Designing a minibinder against a gammaproteobacterial cytoplasmic protein

The surface that the binder covered was built around one target helix, flanked by strands and loops. The target was a cytoplasmic protein from Gammaproteobacteria, or possibly one domain of it.

Target sequence: MSVIKYQAVADAYEKYNAYETTELYQLLGWGDLIGRPEWANTCAVRMSLALIEAGMTVSGRVQVKKGDLKGKWIEPGQNRLSDWLIRHLGQPEVFPFDTSSAAGPQSLYDKKGIVSFMRIPSYSGGHIDLLQPSNDYLTCSRSCYFTAGEVRFWQLN

Starting binder, 91 residues: QNRLVRRTPYQQFLFELLDRIDRMLYRARRRGDAAAVAEIEALQGEVVQRLSPQDRAFFQYVQRLFEQNGEDFGVDDDDEEDVADIRAELQ

Folding the sequences together gives this model.
Amino acid sequence: MSVIKYQAVADAYEKYNAYETTELYQLLGWGDLIGRPEWANTCAVRMSLALIEAGMTVSGRVQVKKGDLKGKWIEPGQNRLSDWLIRHLGQPEVFPFDTSSAAGPQSLYDKKGIVSFMRIPSYSGGHIDLLQPSNDYLTCSRSCYFTAGEVRFWQLN
Amino acid sequence: QNRLVRRTPYQQFLFELLDRIDRMLYRARRRGDAAAVAEIEALQGEVVQRLSPQDRAFFQYVQRLFEQNGEDFGVDDDDEEDVADIRAELQ
Repeated sequence: MSVIKYQAVADAYEKYNAYETTELYQLLGWGDLIGRPEWANTCAVRMSLALIEAGMTVSGRVQVKKGDLKGKWIEPGQNRLSDWLIRHLGQPEVFPFDTSSAAGPQSLYDKKGIVSFMRIPSYSGGHIDLLQPSNDYLTCSRSCYFTAGEVRFWQLN
Repeated sequence: QNRLVRRTPYQQFLFELLDRIDRMLYRARRRGDAAAVAEIEALQGEVVQRLSPQDRAFFQYVQRLFEQNGEDFGVDDDDEEDVADIRAELQ
């Protein structure tokens, strides 16, 4: 049984984050999805692709139609991908909203891994990302949302 | 502090089957096919019975979360799997 490695996910996630949404969807053969509002939040798509390249068999609701990953399943919904990870990575560390930790939970300052921000107040839906410390603060590869109603974290080595 | 699950190859195989069953069930429900839903739910039960107690708890917990999830992306790719094929793999 393989356990995915942080750097494998991070390298792939960085690669997919370099594409703008239109270019990404064209690479995947999803040209007909460009411009649809429900497809504007791409974090779960990019994370699905990174997890696949890190060696997971991701399950989801849409297939890649073009390129090296053609036929692979992608989960475009952040909530569903985050819930699916409980089955396949196990129980995350869970942090409810806490105004005293606006910069993120102190217990994460020496950890790196997958982070999921559930129920972000000013943002319809959620966000899934990679998290690691950087000097005196926590960073996410795209964005952190520590105002979320619930933060889930899976430590990767 | 979280810890990643580690599964035997057999338990991992069962979860991969359950993922495929989840897709079939999602599509059967969207098209309103009650007979297919019942058949796929029976298959799901057959696989769940083979899970360890810990893995069954993870599966059941996530199923409750999926049932609460109302996300709709308006596109469902065709999945040509059927119940008989999955049952054959389970043998």

The binder's first and third helices met target D83 to H88, its N-terminal tail lay along target L89 and W154, and a late loop reached target W39, R61 and W73. All structures and binding changes came from computer predictions, with nothing measured at the bench. Mutated positions always refer to the binder.

1. We began with Q to F at position 1 and F to Y at position 15, and the predicted effect was negative. The tail lost Q1's faint contact with target E93, K111 and Q155, while Y15 still lay against target R87. Such small differences did little to explain the outcome.

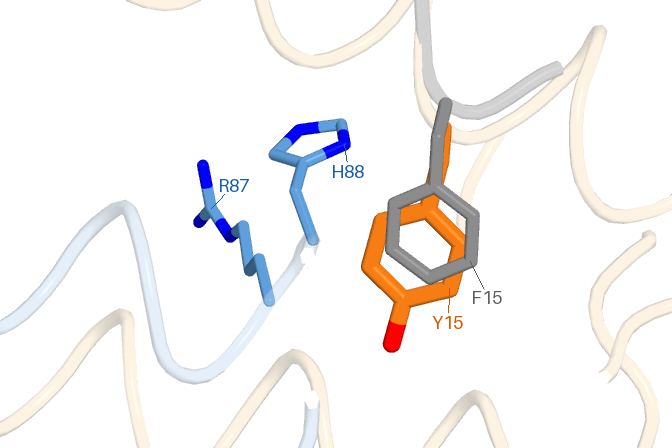
F to Y at position 15 near target R87 and H88, with the old side chain gray, the new one orange and target residues blue. Throughout, dashed lines are the polar contacts of just the one model drawn; a bond that most other predictions lack is treated as absent in the text.

2. L to Q at position 4, Q to S at 12 and E to T at 16 were predicted to weaken binding. Q4 hydrogen-bonded to the target's backbone but lost leucine's contacts with target W154 and L156, a greasy patch probably ill suited to an amide. Positions 12 and 16 lost only marginal contacts.

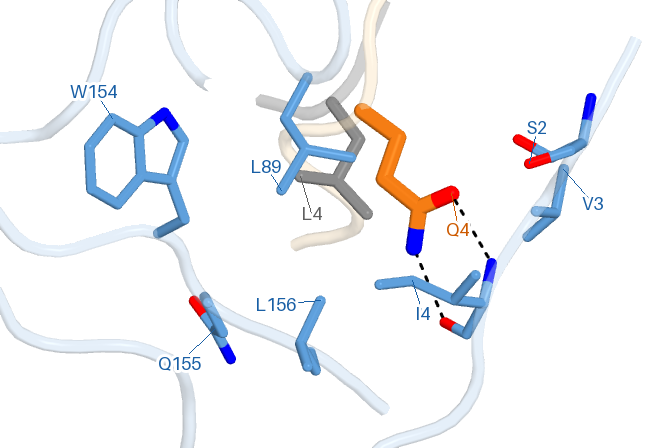
L to Q at position 4, with target V3, L89, W154 and L156.

3. Pairing N to S at position 2 with E to Q at 71 was predicted to impair binding. S2 rested on target P92, leaving E93 and F153 to Q155. Uncharged Q71 gave up the salt bridge to target R61 and the contacts with G77 and N79.

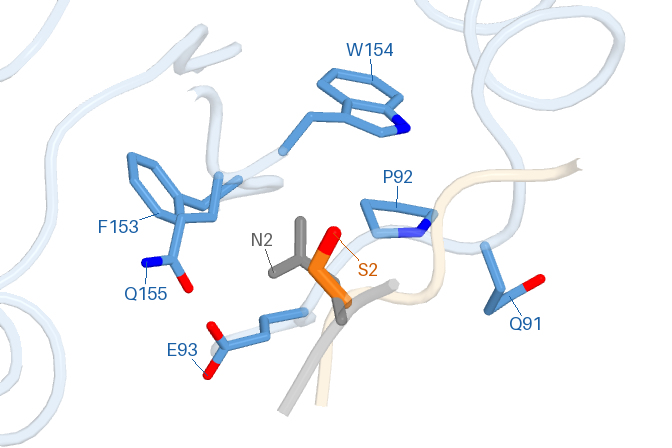
N to S at position 2, with target P92, E93 and F153 to Q155.

4. For R to V at position 7 and V to D at 62, the predicted effect was strongly negative. R7 had hydrogen-bonded to the backbone of target R87, and V62 had nestled against target I86 and R87. The variant could not be placed reliably, so a penalty for burying aspartate's charge remained conjecture.

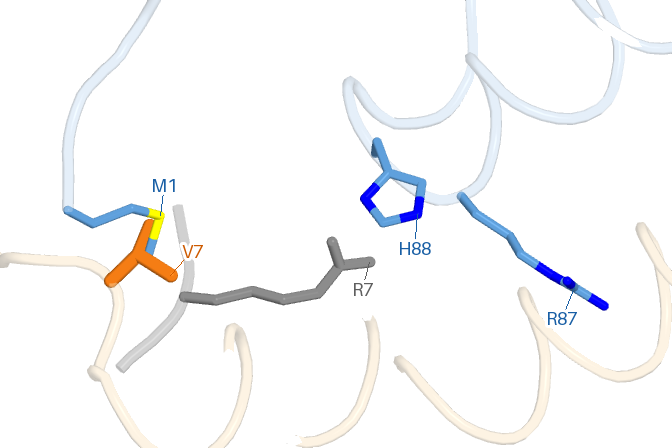
R to V at position 7, laid onto the earlier pose beside target M1, R87 and H88.

5. N to S at position 2 with F to H at 58 was predicted to improve binding. S2 touched target P92 and hydrogen-bonded to the Q155 backbone. Where F58 had only grazed the target helix, H58 settled against I86 and R87 and bonded to the I86 backbone, plausibly an advantage of a polar ring. Both mutations entered the running best.

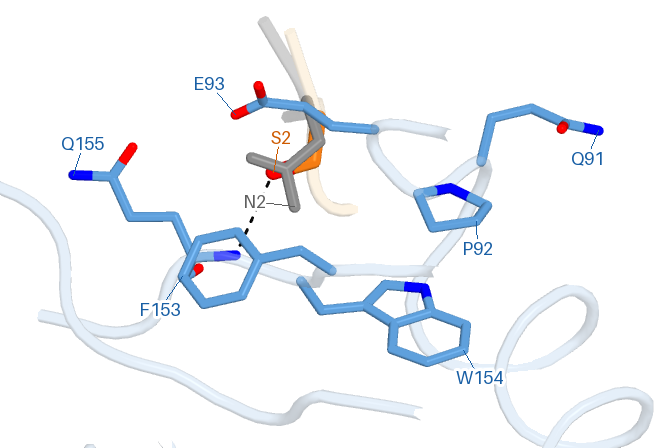
N to S at position 2, with target P92, W154 and Q155.

6. E to Q at position 71 and D to W at 78 left predicted binding essentially unchanged, and neither was kept. The salt bridge to target R61 vanished, but Q71 bonded to the backbone of target Q78. The large W78 spread over target W30, V62, Q63 and K65, perhaps compensating.

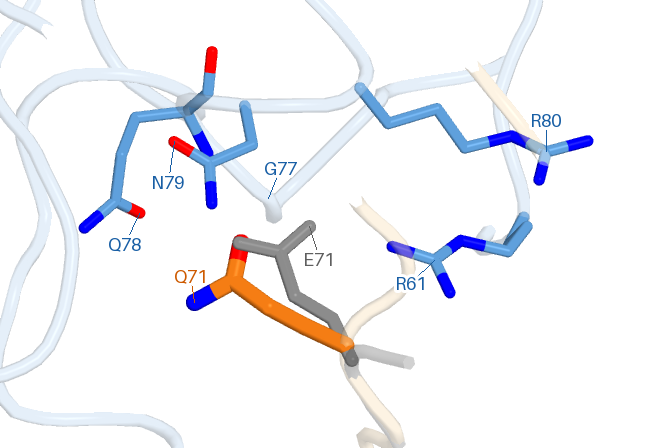
E to Q at position 71, with target R61 and G77 to R80.

7. S to N at position 2 and L to G at 65 were predicted to weaken binding greatly. N2 lost serine's contact with target P92 and its bond to Q155. G65 scarcely reached target D83, where leucine had rested, and glycine may also have loosened the binder's third helix.

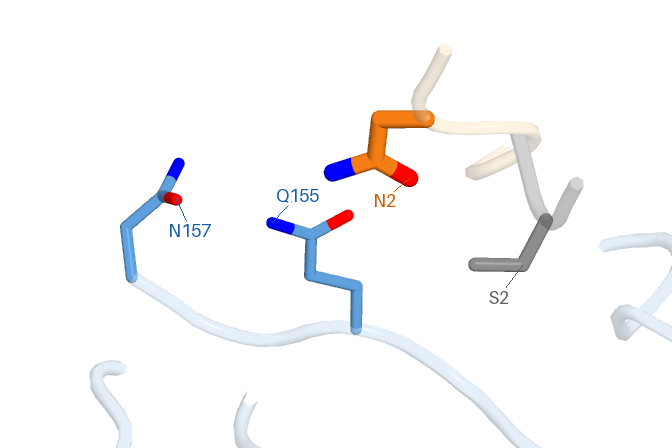
S to N at position 2 near target Q155 and N157, with the old binder laid onto the new pose.

8. The predicted effect of L to A at position 4 and E to R at 71 was sharply negative. Alanine lost target V3 and W154, and neighbouring binder V5 lost its backbone pairing with target L89. R71 replaced the salt bridge with a positive charge near target R61, probably another liability.

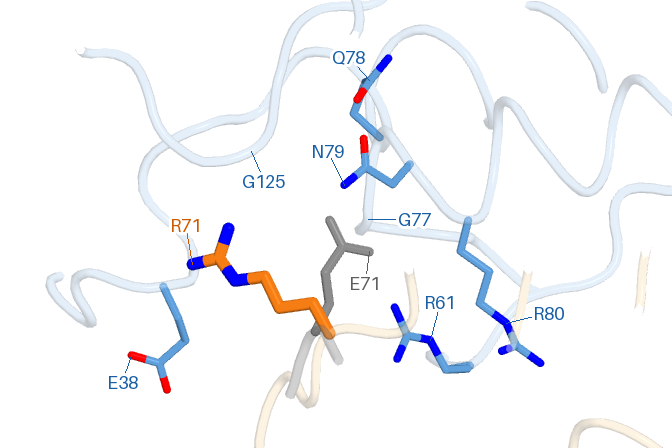
E to R at position 71, with target R61 and G77 to R80.

9. V to I at position 5, L to Q at 18 and E to P at 80 were predicted to impair binding severely. The tail shifted, and I5 lacked valine's backbone pairing with target L89. Positions 18 and 80 had no stable target contact before or after, so any harm from them was presumably indirect.

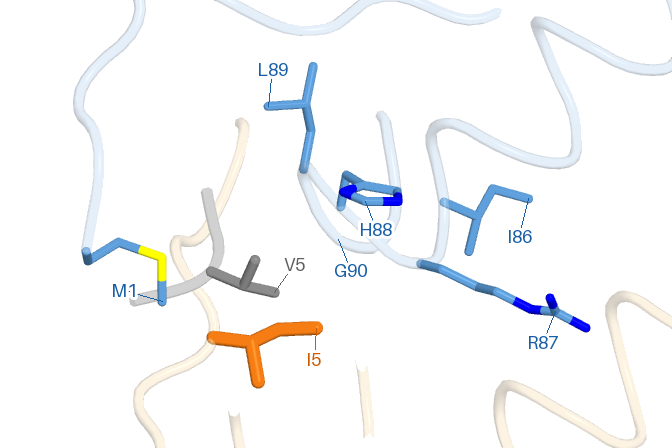
V to I at position 5, with target M1 and I86 to G90.

10. Together, R to H at position 7, F to M at 66 and F to L at 73 had a negative predicted effect. H7 lost the bond to target R87's backbone, while M66 retained target R80, D83 and W84. The smaller L73 kept target W39, R61 and P76 but no longer covered E38 and G77.

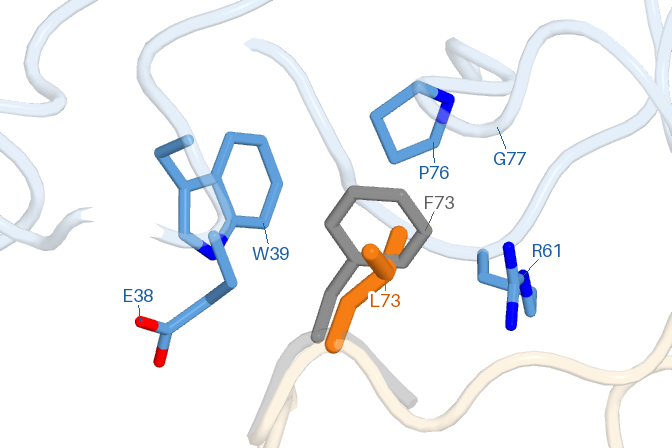
F to L at position 73, with target E38, W39, R61, P76 and G77.

11. Q to N at position 63 and D to L at 78 were predicted to be about neutral, and were not retained. The shorter amide still hydrogen-bonded to target R87, and L78 lost only fleeting contact with target Q63 and W73.

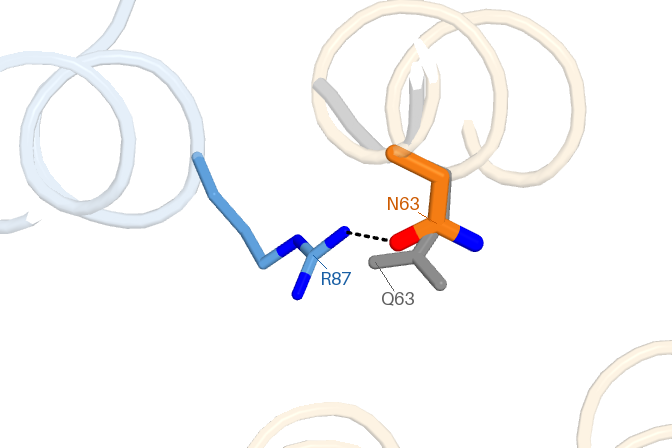
Q to N at position 63, with target R87.

12. With R to M at position 7 and D to S at 79, predicted binding hardly moved, so the running best stood. M7 lost the bond to target R87's backbone, while binder H58 gained one, suggesting that arginine was dispensable here. S79 still touched target W73.

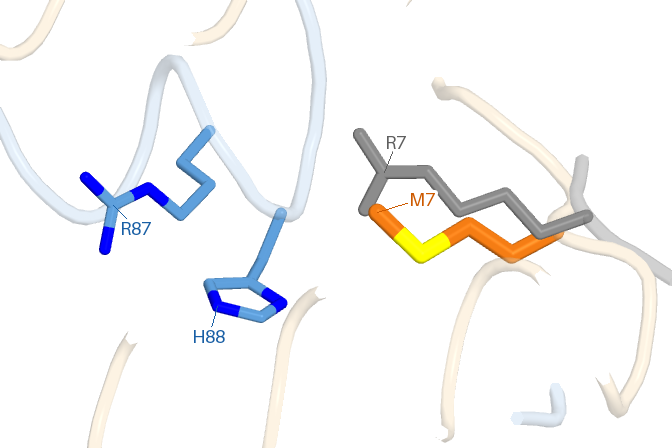
R to M at position 7, with target R87 and H88.

13. F to T at position 15 and F to L at 73 were predicted to weaken binding markedly. T15 still met target R87 and added H88, but binder H58 lost its hold on target I86. L73 again left target E38 and G77. Broad aromatic rings may have supported the interface better than these smaller side chains.

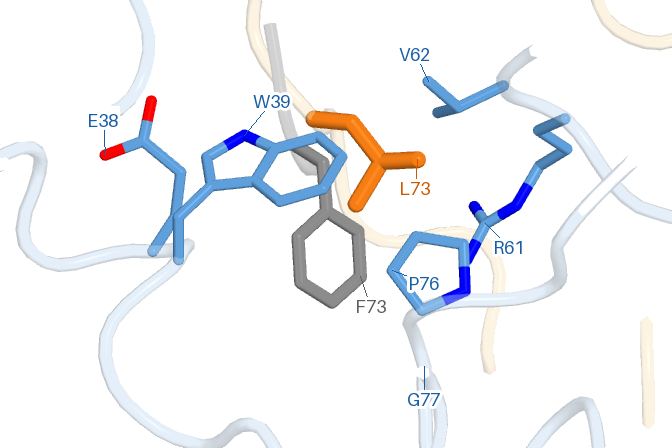
F to L at position 73, with target E38, W39, R61, P76 and G77.

14. V to I at position 5, F to M at 66 and G to D at 74 were predicted to strengthen binding. This time I5 preserved the pairing with target L89 and also reached G90, while binder R7 gained a bond to target H88. M66 kept target D83 and W84 but lost R80, and D74 sat near the like-charged target E38. No mutation could take sole credit, and all were carried forward.

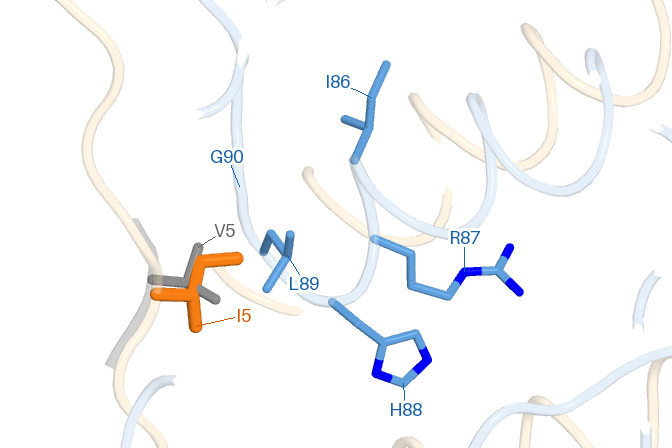
V to I at position 5, with target I86 to G90.

15. E to H at position 16, L to Q at 18 and V to I at 75 had a large negative predicted effect. H16 still touched target T57, and I75 added target R61 to its V62 contact, although the tail lost contacts with target V3 and H88. Q18, still away from the target, had also featured in trial 9, hinting that leucine supported the binder's own fold.

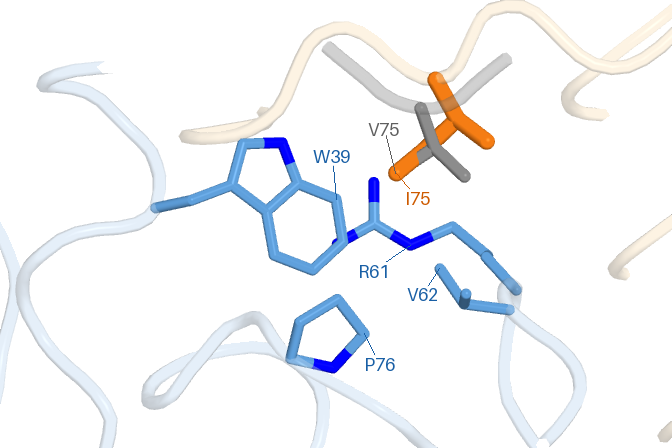
V to I at position 75, with target W39, R61, V62 and P76.

16. V to T at position 62 and D to A at 77 were predicted to improve binding, and both were kept. Threonine, shaped like valine but bearing a hydroxyl, stayed against target I86 and R87 and added a hydrogen bond to R87. That may have offset A77's loss of the salt bridge to target K65 and the bond to target Q63's backbone.

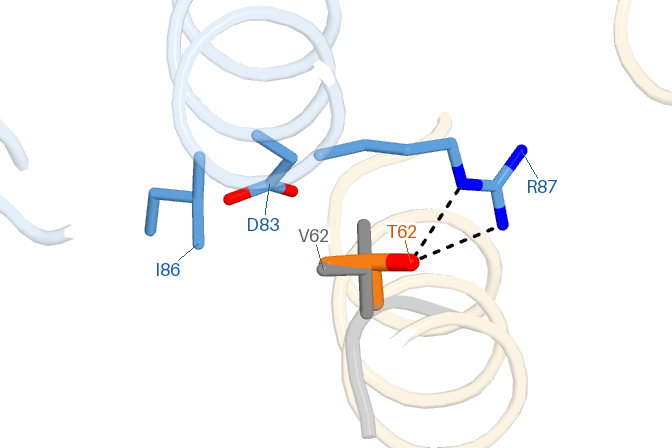
V to T at position 62, with target D83, I86 and R87.

The design from trial 16 was the overall best, predicted to bind far better than the start through a confidently modelled interface.

Final binder: QSRLIRRTPYQQFLFELLDRIDRMLYRARRRGDAAAVAEIEALQGEVVQRLSPQDRAHFQYTQRLMEQNGEDFDVDADDEEDVADIRAELQ

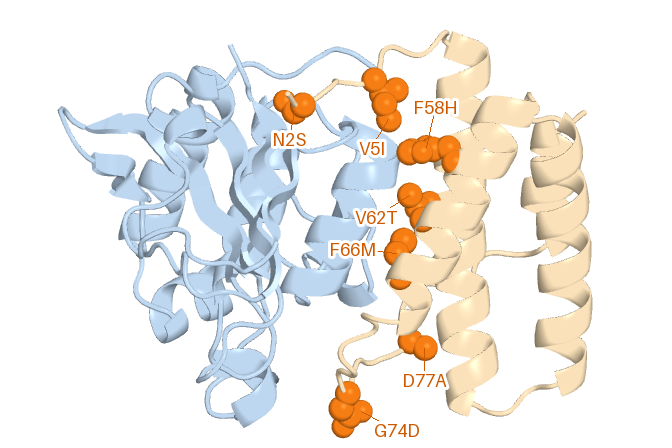
The final complex, with the target pale blue, the binder pale orange and side chains that differ from the start as orange spheres.

So what did this target want? The predictions favored surrounding target I86 to H88 with both packing and hydrogen bonds: binder F15, a polar ring at 58, a compact hydroxyl at 62, and the acids D19 and D22, which were never varied. They favored a tail with leucine at 4 against target W154, and valine or isoleucine at 5 pairing with target L89. In the late loop, they favored phenylalanine at 73 against target W39 and P76, and glutamate over arginine at 71. Positions 63, 78 and 79 appeared tolerant.

The predictions disfavored variants with a small or polar residue at 4, glutamine at 18, aspartate at 62, glycine at 65 or leucine at 73. Since every trial combined mutations, each of these preferences remained an inference.